Client: Which surface does this nanobody cover on its target, a GATA-type domain-containing protein from Bacteroidia?

Target: MRYKDDPRQIVVRYPSCCAKCQTRLPKGTVAYYWPRTQTLLCDGCGEPEYRSFLSAAADEDVYAGNGNPY

Starting binder: QWQLVESGGGLVQAGGSLRLSCTASGFTFSNYAMGWYRQTAGNEREWVAFIYSNGETEYADSVKGRFTISRDNAKNTVYLQMNSLKPEDTAVYYCAANLGRGVTEDGRPNYWGQGTPVTVSS

Backbone model:
């Protein structure tokens, strides 16, 4: 089961910037969003952190008995 | 602390022009993107125009060709030149700094200035 505060890949609807490197995120750009911290990251900054989340979430789900790595 | 102060609003006839200003303090203005947004009663704020730190711009379809966003980093100020105004442009206009932090999932900032009201009469 996914949690509402989990990070996710999104397509920005409003122009924005990466919170880490400040690169441009024009409308329609793929980015990564952390609801808990209200943080938007570009692909270069966000993809590694998102993949780390997916690995940790998969381990947690297996441990908790959910059995769904996605 | 961060401050954003909008000004330049007022009453104007349809077809007229206004220039809005937003002065920032408390952060390094030249490194940050800036946006203009507007809100009518009972609706969510909508994006109008955006200017990146490098000066590149984007506009909502509803204002493209009529509105121009610009910035003066020496004055920590962003401008919105509004031409060919229509009654549907009537709203409270807000500016916001966009740092990629404190934003909604779709990229809209959560922190704003006080707003400057614009009324366009027919």
């Amino acid at each position: 089961m996914r949690y509402k505060d989990d990070p996710r890949q999104i397509v920005v609807r409003y122009p924005s910037c990466c919170a880490k490197c400040q690169t441009r995120l024009p409308k329609g750009t793929v980015a990564y969003y952390w609801p808990r911290t209200q943080t938007l990251l570009c692909d270069g900054c966000g993809e590694p952190e998102y993949r780390s989340f997916l690995s940790a979430a998969a381990d947690e789900d297996v441990y908790a008995g959910n059995g769904n790595p996605y | 602390q961060w401050q954003l102060v909008e000004s330049g609003g007022g009453l104007v006839q349809a077809g007229g022009s206004l220039r809005l200003s937003c002065t920032a303090s408390g952060f390094t203005f030249s490194n940050y993107a800036m946006g203009w947004y507007r809100q009518t009663a009972g609706n969510e704020r909508e994006w109008v125009a955006f200017i990146y730190s490098n000066g590149e711009t984007e506009y909502a379809d509803s204002v493209k060709g009529r509105f121009t966003i610009s910035r003066d980093n020496a004055k920590n100020t962003v401008y919105l030149q509004m031409n060919s105004l229509k009654p549907e442009d009537t709203a409270v206009y807000y500016c916001a700094a966009n740092l990629g932090r404190g934003v909604t999932e779709d990229g809209r900032p959560n922190y704003w200035g006080q707003g400057t009201p614009v009324t366009v009469s027919s």

Consultant: It covers several strands and their adjoining loops. With each chain numbered sequentially, the binder's CDR2 lies against target P15, S16 and R24, while CDR3 spans R8 to Q22 and pairs with the backbone of Q38 and L40. All structures and outcomes here are computed, not measured.

Client: The first trial is Y52F with G107P. Binder Y52 rests against target R24, and binder G107 grazes Y14, P15, S16 and L40. Would this variant be preferred over the starting design?

Consultant: No, the start is predicted to bind better and remains the running best. The variant has no reliable pose, so either the missing hydroxyl or the rigid proline could be responsible.

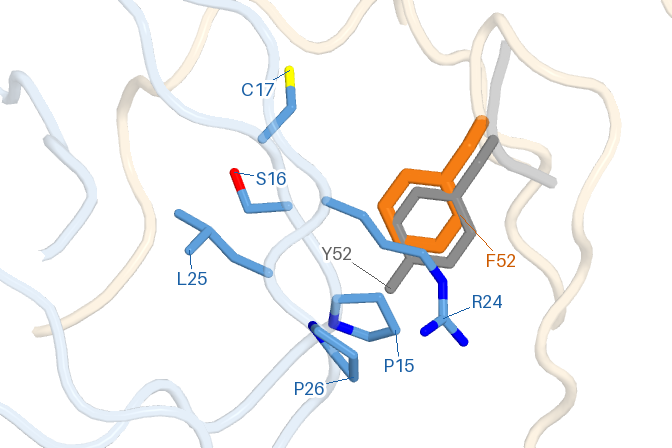
Y52F near target C17 and R24, with the old side chain gray, the new one orange and target residues blue. These views use one predicted model apiece and draw its polar contacts as dashes; the text counts only contacts that most of the models share.

Client: Binder R101 touches target A19, and V103 makes backbone hydrogen bonds to target Y33 and Q38. Would adopting R101F with V103R improve our hit?

Consultant: No, it is a large predicted setback, with no dependable pose. Moving the positive charge and adding bulk may disturb CDR3's backbone pairing, though neither mutation is isolated.

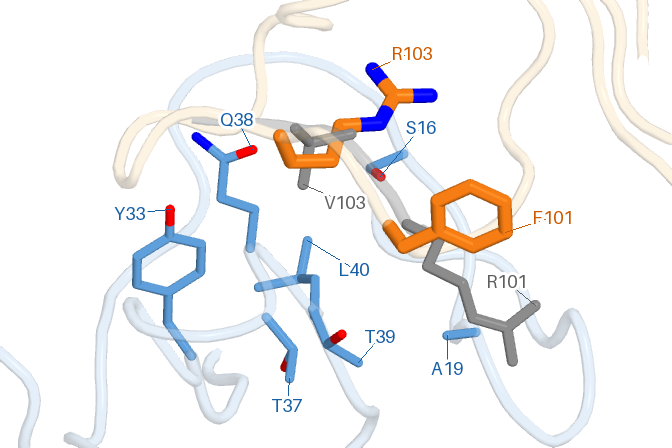
R101F and V103R with target A19, Y33, Q38 and L40.

Client: Binder F50 sits against target P15 and S16. Does F50Y reduce binding?

Consultant: Yes, predicted binding falls. Tyrosine keeps the same partners, so the contacts don't explain it. Perhaps its hydroxyl is costly to bury there.

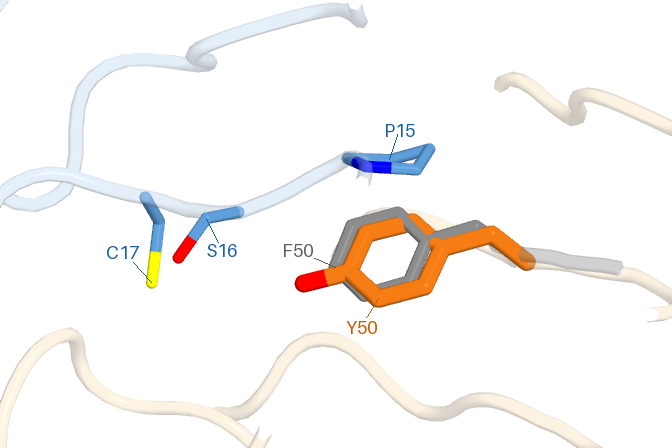
F50Y beside target P15, S16 and C17.

Client: Binder A33 skims target C17, and N98 hydrogen-bonds to target S16. Were the binder to carry A33G and N98S, how would it fare?

Consultant: Likely worse than the running best. S98 bonds to C17's backbone instead, and G33 makes only glancing contact. Binder Y32 gains target Q22 and binder G107 bonds to S16, but these may not make up for the asparagine's fit or for a looser CDR1.

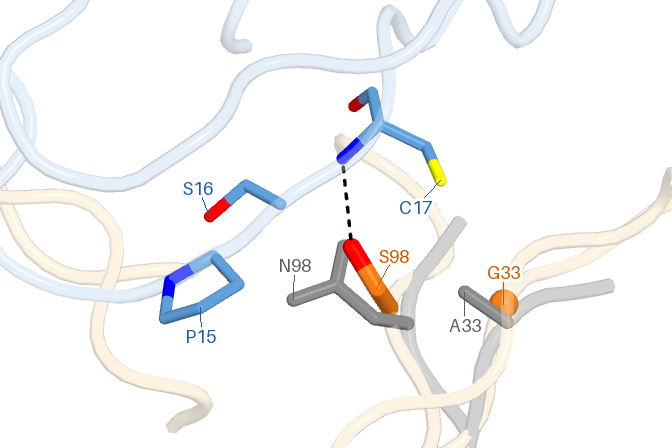
A33G and N98S near target P15, S16 and C17.

Client: Binder D106 has backbone hydrogen bonds with target R13 and Y14, plus a salt bridge to R13. Is D106Y a poorer binder?

Consultant: No, it is predicted to be better and becomes the running best. Y106 loses the salt bridge, keeps the backbone bonds and leans on target I10 and R13, while binder W47 gains target K27. Aspartate may pay more to shed its water here than the salt bridge returns.

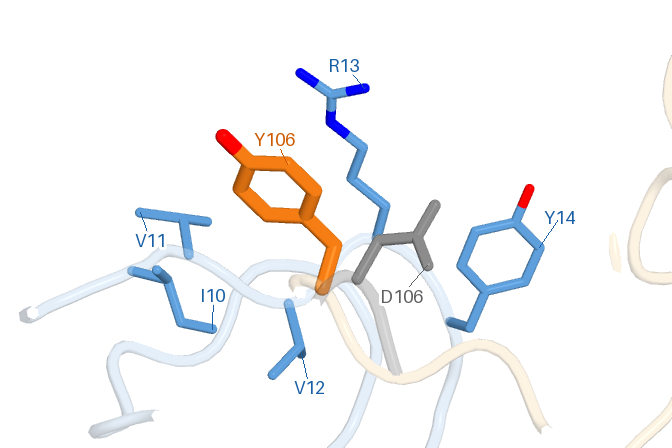
D106Y among target I10, R13 and Y14.

Client: Binder F50 covers target P15 and S16, and Y52 now meets target C17 and R24. Would F50L with Y52H be preferred?

Consultant: No, the running best is predicted to bind far better. The variant cannot be placed confidently. Both replacements are smaller, so CDR2 plausibly loses packing.

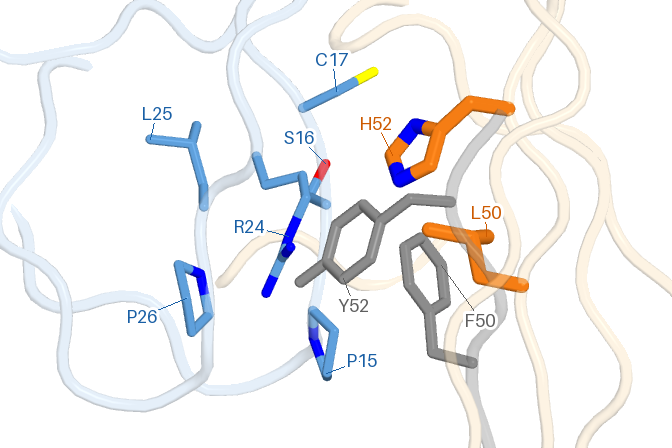
F50L and Y52H facing target P15, S16, C17 and R24.

Client: Binder G100 pairs with target L40's backbone, and G107 lies lightly against target Y14, P15, S16 and L40. Would switching to G100N with G107R improve things?

Consultant: No, the prediction is a severe setback, without a trustworthy pose. Glycine permits tight turns and close approaches, which either new side chain might obstruct.

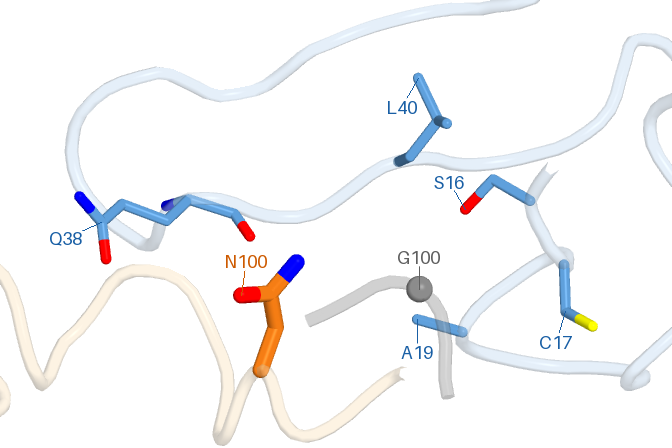
G100N laid onto the earlier design's pose, near target A19, Q38 and L40.

Client: Binder N98 bonds to target S16, and Y106 lies on target I10 and R13. Does N98P with Y106D reduce binding?

Consultant: Yes, modelled binding drops. The R13 salt bridge returns, but proline cannot donate a hydrogen bond to S16, and contacts with target R24 and K27 thin out. Both mutations may contribute.

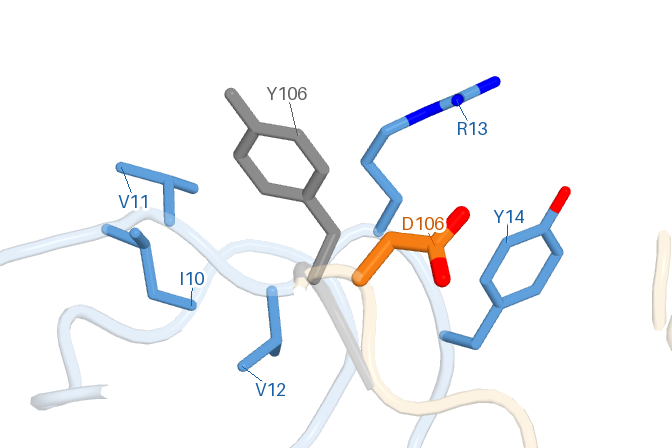
Y106D beside target I10, R13 and Y14.

Client: How would the binder fare with Y52L alone, replacing the ring that meets target C17 and R24?

Consultant: Likely far worse than the running best, and no convincing pose emerges. This suggests that a flat aromatic ring suits the arginine's face in a way that branched leucine cannot.

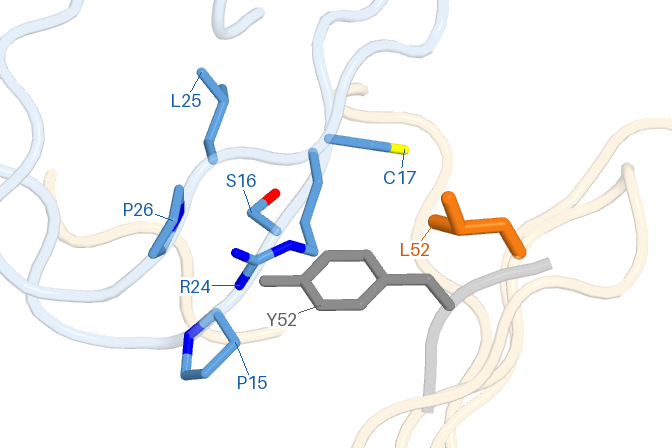
Y52L near target C17 and R24.

Client: Y106K replaces the binder ring lying on target I10 and R13. Is that variant a poorer binder?

Consultant: No, it is predicted to be equivalent, and Y106 stays. Lysine keeps the backbone bonds and touches target R13 and Y14, despite R13's like charge. The earlier gain therefore seems to owe more to removing aspartate than to adding a ring.

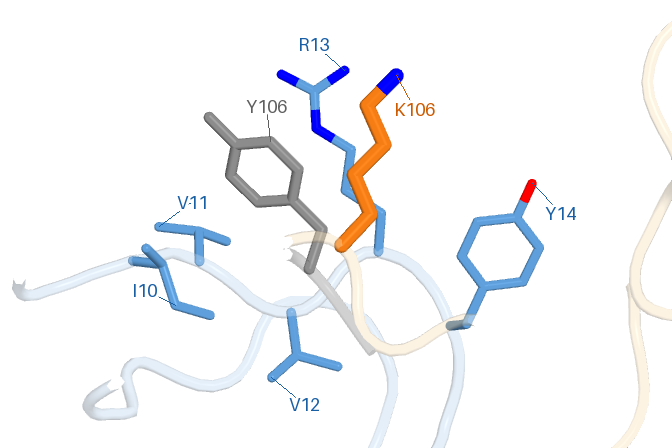
Y106K with target I10, R13 and Y14.

Client: Binder G107 brushes target Y14, P15, S16 and L40, and R108 rests on that same Y14. Would G107M with R108V be preferred?

Consultant: No, the running best is expected to bind better. V108 still meets Y14, and M107 reaches target S16, Y33 and L40. However, backbone bonds from binder V103 to Q38 and binder Y106 to R13 disappear, suggesting that methionine wedges the loop away.

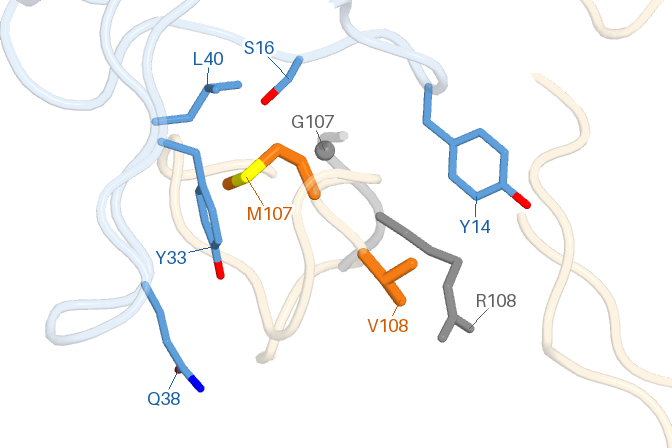
G107M and R108V among target Y14, S16, Y33 and L40.

Client: Binder L99 bonds through its backbone to target Q22, and T104 hardly reaches target Y33. Would taking L99G with T104E improve our hit?

Consultant: Yes, it is a predicted improvement, and both carry forward. Their contacts are unchanged and binder W47 loses target K27, so the contacts offer no explanation. Glycine might let the loop settle more comfortably, but neither mutation can take sole credit.

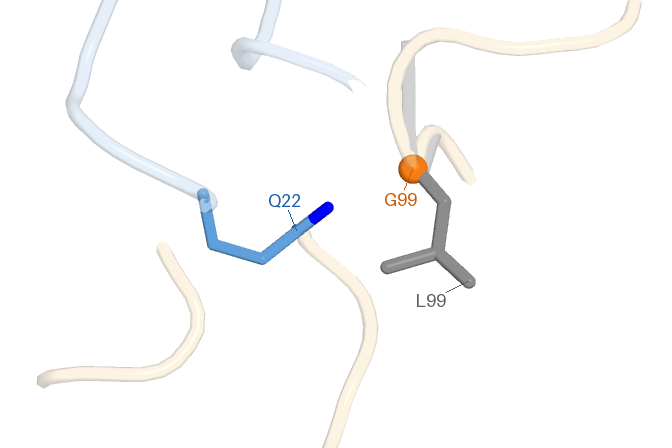
L99G beside target Q22.

Client: Binder V103 holds target Y33 and Q38 through its backbone, and R108 contacts target Y14. Does V103L with R108L reduce binding?

Consultant: No, predicted binding increases, making this the running best. L103 keeps its bonds and reaches target L40, L108 lies on Y14, and binder G107 gains a backbone bond to target S16. The leucines probably suit these hydrophobic neighbors, though their separate shares are unknown.

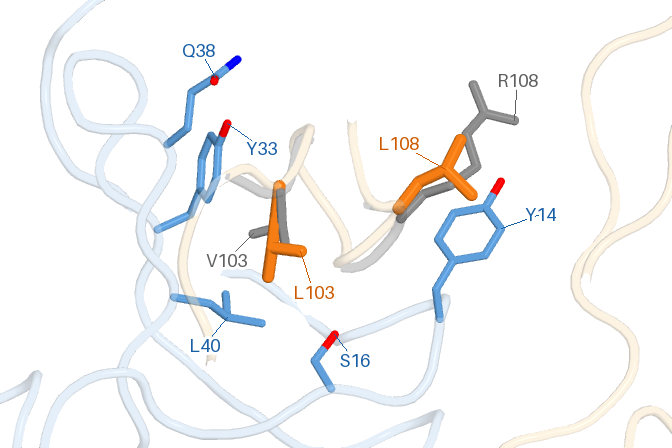
V103L and R108L with target Y14, Y33, Q38 and L40.

Client: Binder N98 bonds to target S16, and Y106 now covers target I10, R13 and Y14. How would N98D with Y106D fare?

Consultant: Likely worse than the running best. D98 keeps its bond, but D106 loses I10 and the backbone bond to Y14, and binder G107 releases S16. Partly burying the added carboxylates may be the cost.

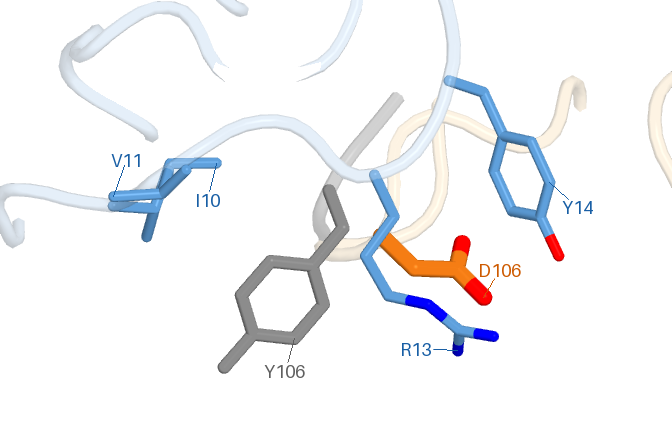
Y106D near target I10, V11, R13 and Y14.

Client: Binder E56 forms a salt bridge with target R24, and E104 just grazes target Y33. Is E56Y with E104Y a poorer binder?

Consultant: No, it is computed to be about equal, so neither is kept. Y56 rests on R24 without the salt bridge, and Y104 stays peripheral. Packing may substitute for charge pairing, or the mutations may offset each other.

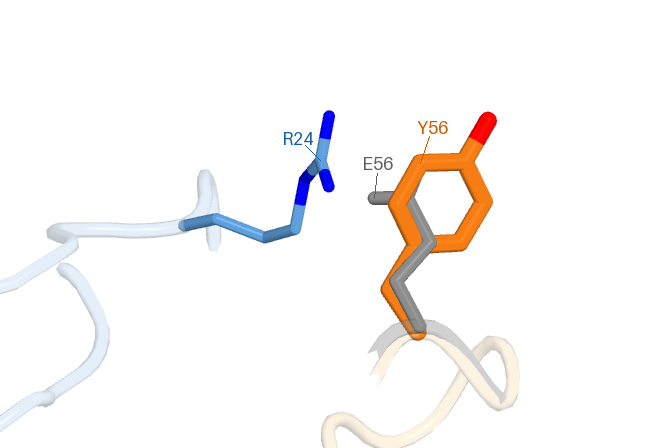
E56Y beside target R24.

Client: Binder G100 shares a backbone hydrogen bond with target L40. Would G100L be preferred?

Consultant: No, the running best is predicted to bind better. L100 finds no stable contact, and neighboring binder residues lose hydrogen bonds to target S16, Q22 and T39. A side chain here probably displaces this stretch of CDR3.

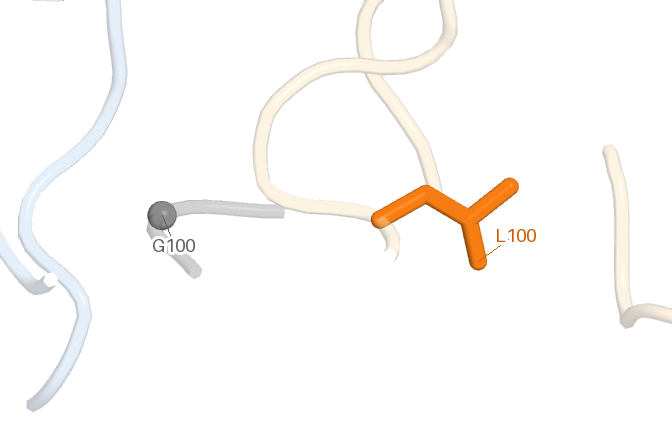
G100L, with the old binder laid onto the new pose and no target residue close enough to draw.

Client: Binder Y106 lies across target I10, R13 and Y14, and G107's backbone bonds to target S16. Would moving to Y106D with G107P improve our hit?

Consultant: No, it is a major predicted setback. D106 forms the R13 salt bridge but loses its backbone pairing. P107 meets target Y33 and L40 but lacks the S16 bond, and binder L103 loses its bonds to Y33 and Q38. Proline may reshape the loop, compounding the aspartate's cost.

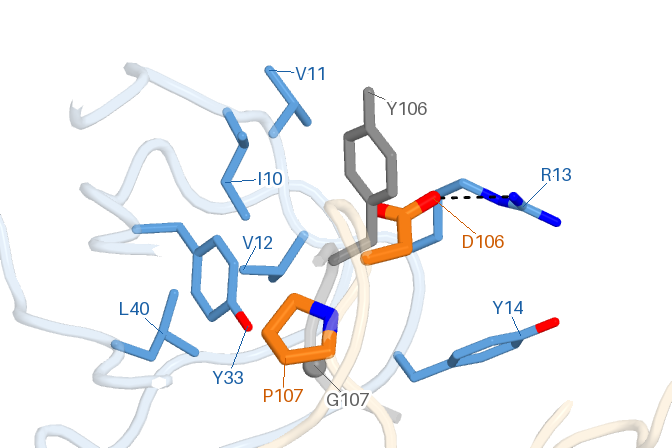
Y106D and G107P among target R13, Y14, Y33 and L40.

Client: Which design is best overall?

Consultant: The one carrying L99G, V103L, T104E, D106Y and R108L. It is predicted to bind far better than the start, with moderate confidence in its interface.

Final binder: QWQLVESGGGLVQAGGSLRLSCTASGFTFSNYAMGWYRQTAGNEREWVAFIYSNGETEYADSVKGRFTISRDNAKNTVYLQMNSLKPEDTAVYYCAANGGRGLEEYGLPNYWGQGTPVTVSS

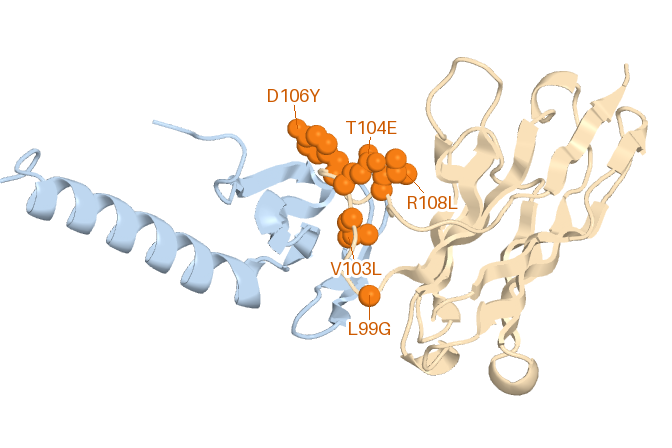
The final complex, with the target pale blue, the binder pale orange and side chains that differ from the start as orange spheres.

Client: What does this target want from a binder?

Consultant: The predictions favor a CDR3 whose backbone can hydrogen-bond to target R13, Y14, Q38 and L40. That means keeping glycine at binder 100 and 107, and probably asparagine at 98. Leucines at 103 and 108 are favored together, against target L40 and Y14, as is the pairing of G99 with E104. Position 106 accepts tyrosine or lysine, both long enough to lie along target R13. In CDR2, the predictions favor F50 against target P15 and S16 and Y52 against C17 and R24, while 56 seems more tolerant.

They disfavor aspartate at 106, a hydroxyl on the ring at 50, smaller replacements for Y52, and proline or bulk in place of G100 or G107. On this surface, an added salt bridge or side-chain contact appears to be a poor trade for lost backbone pairing.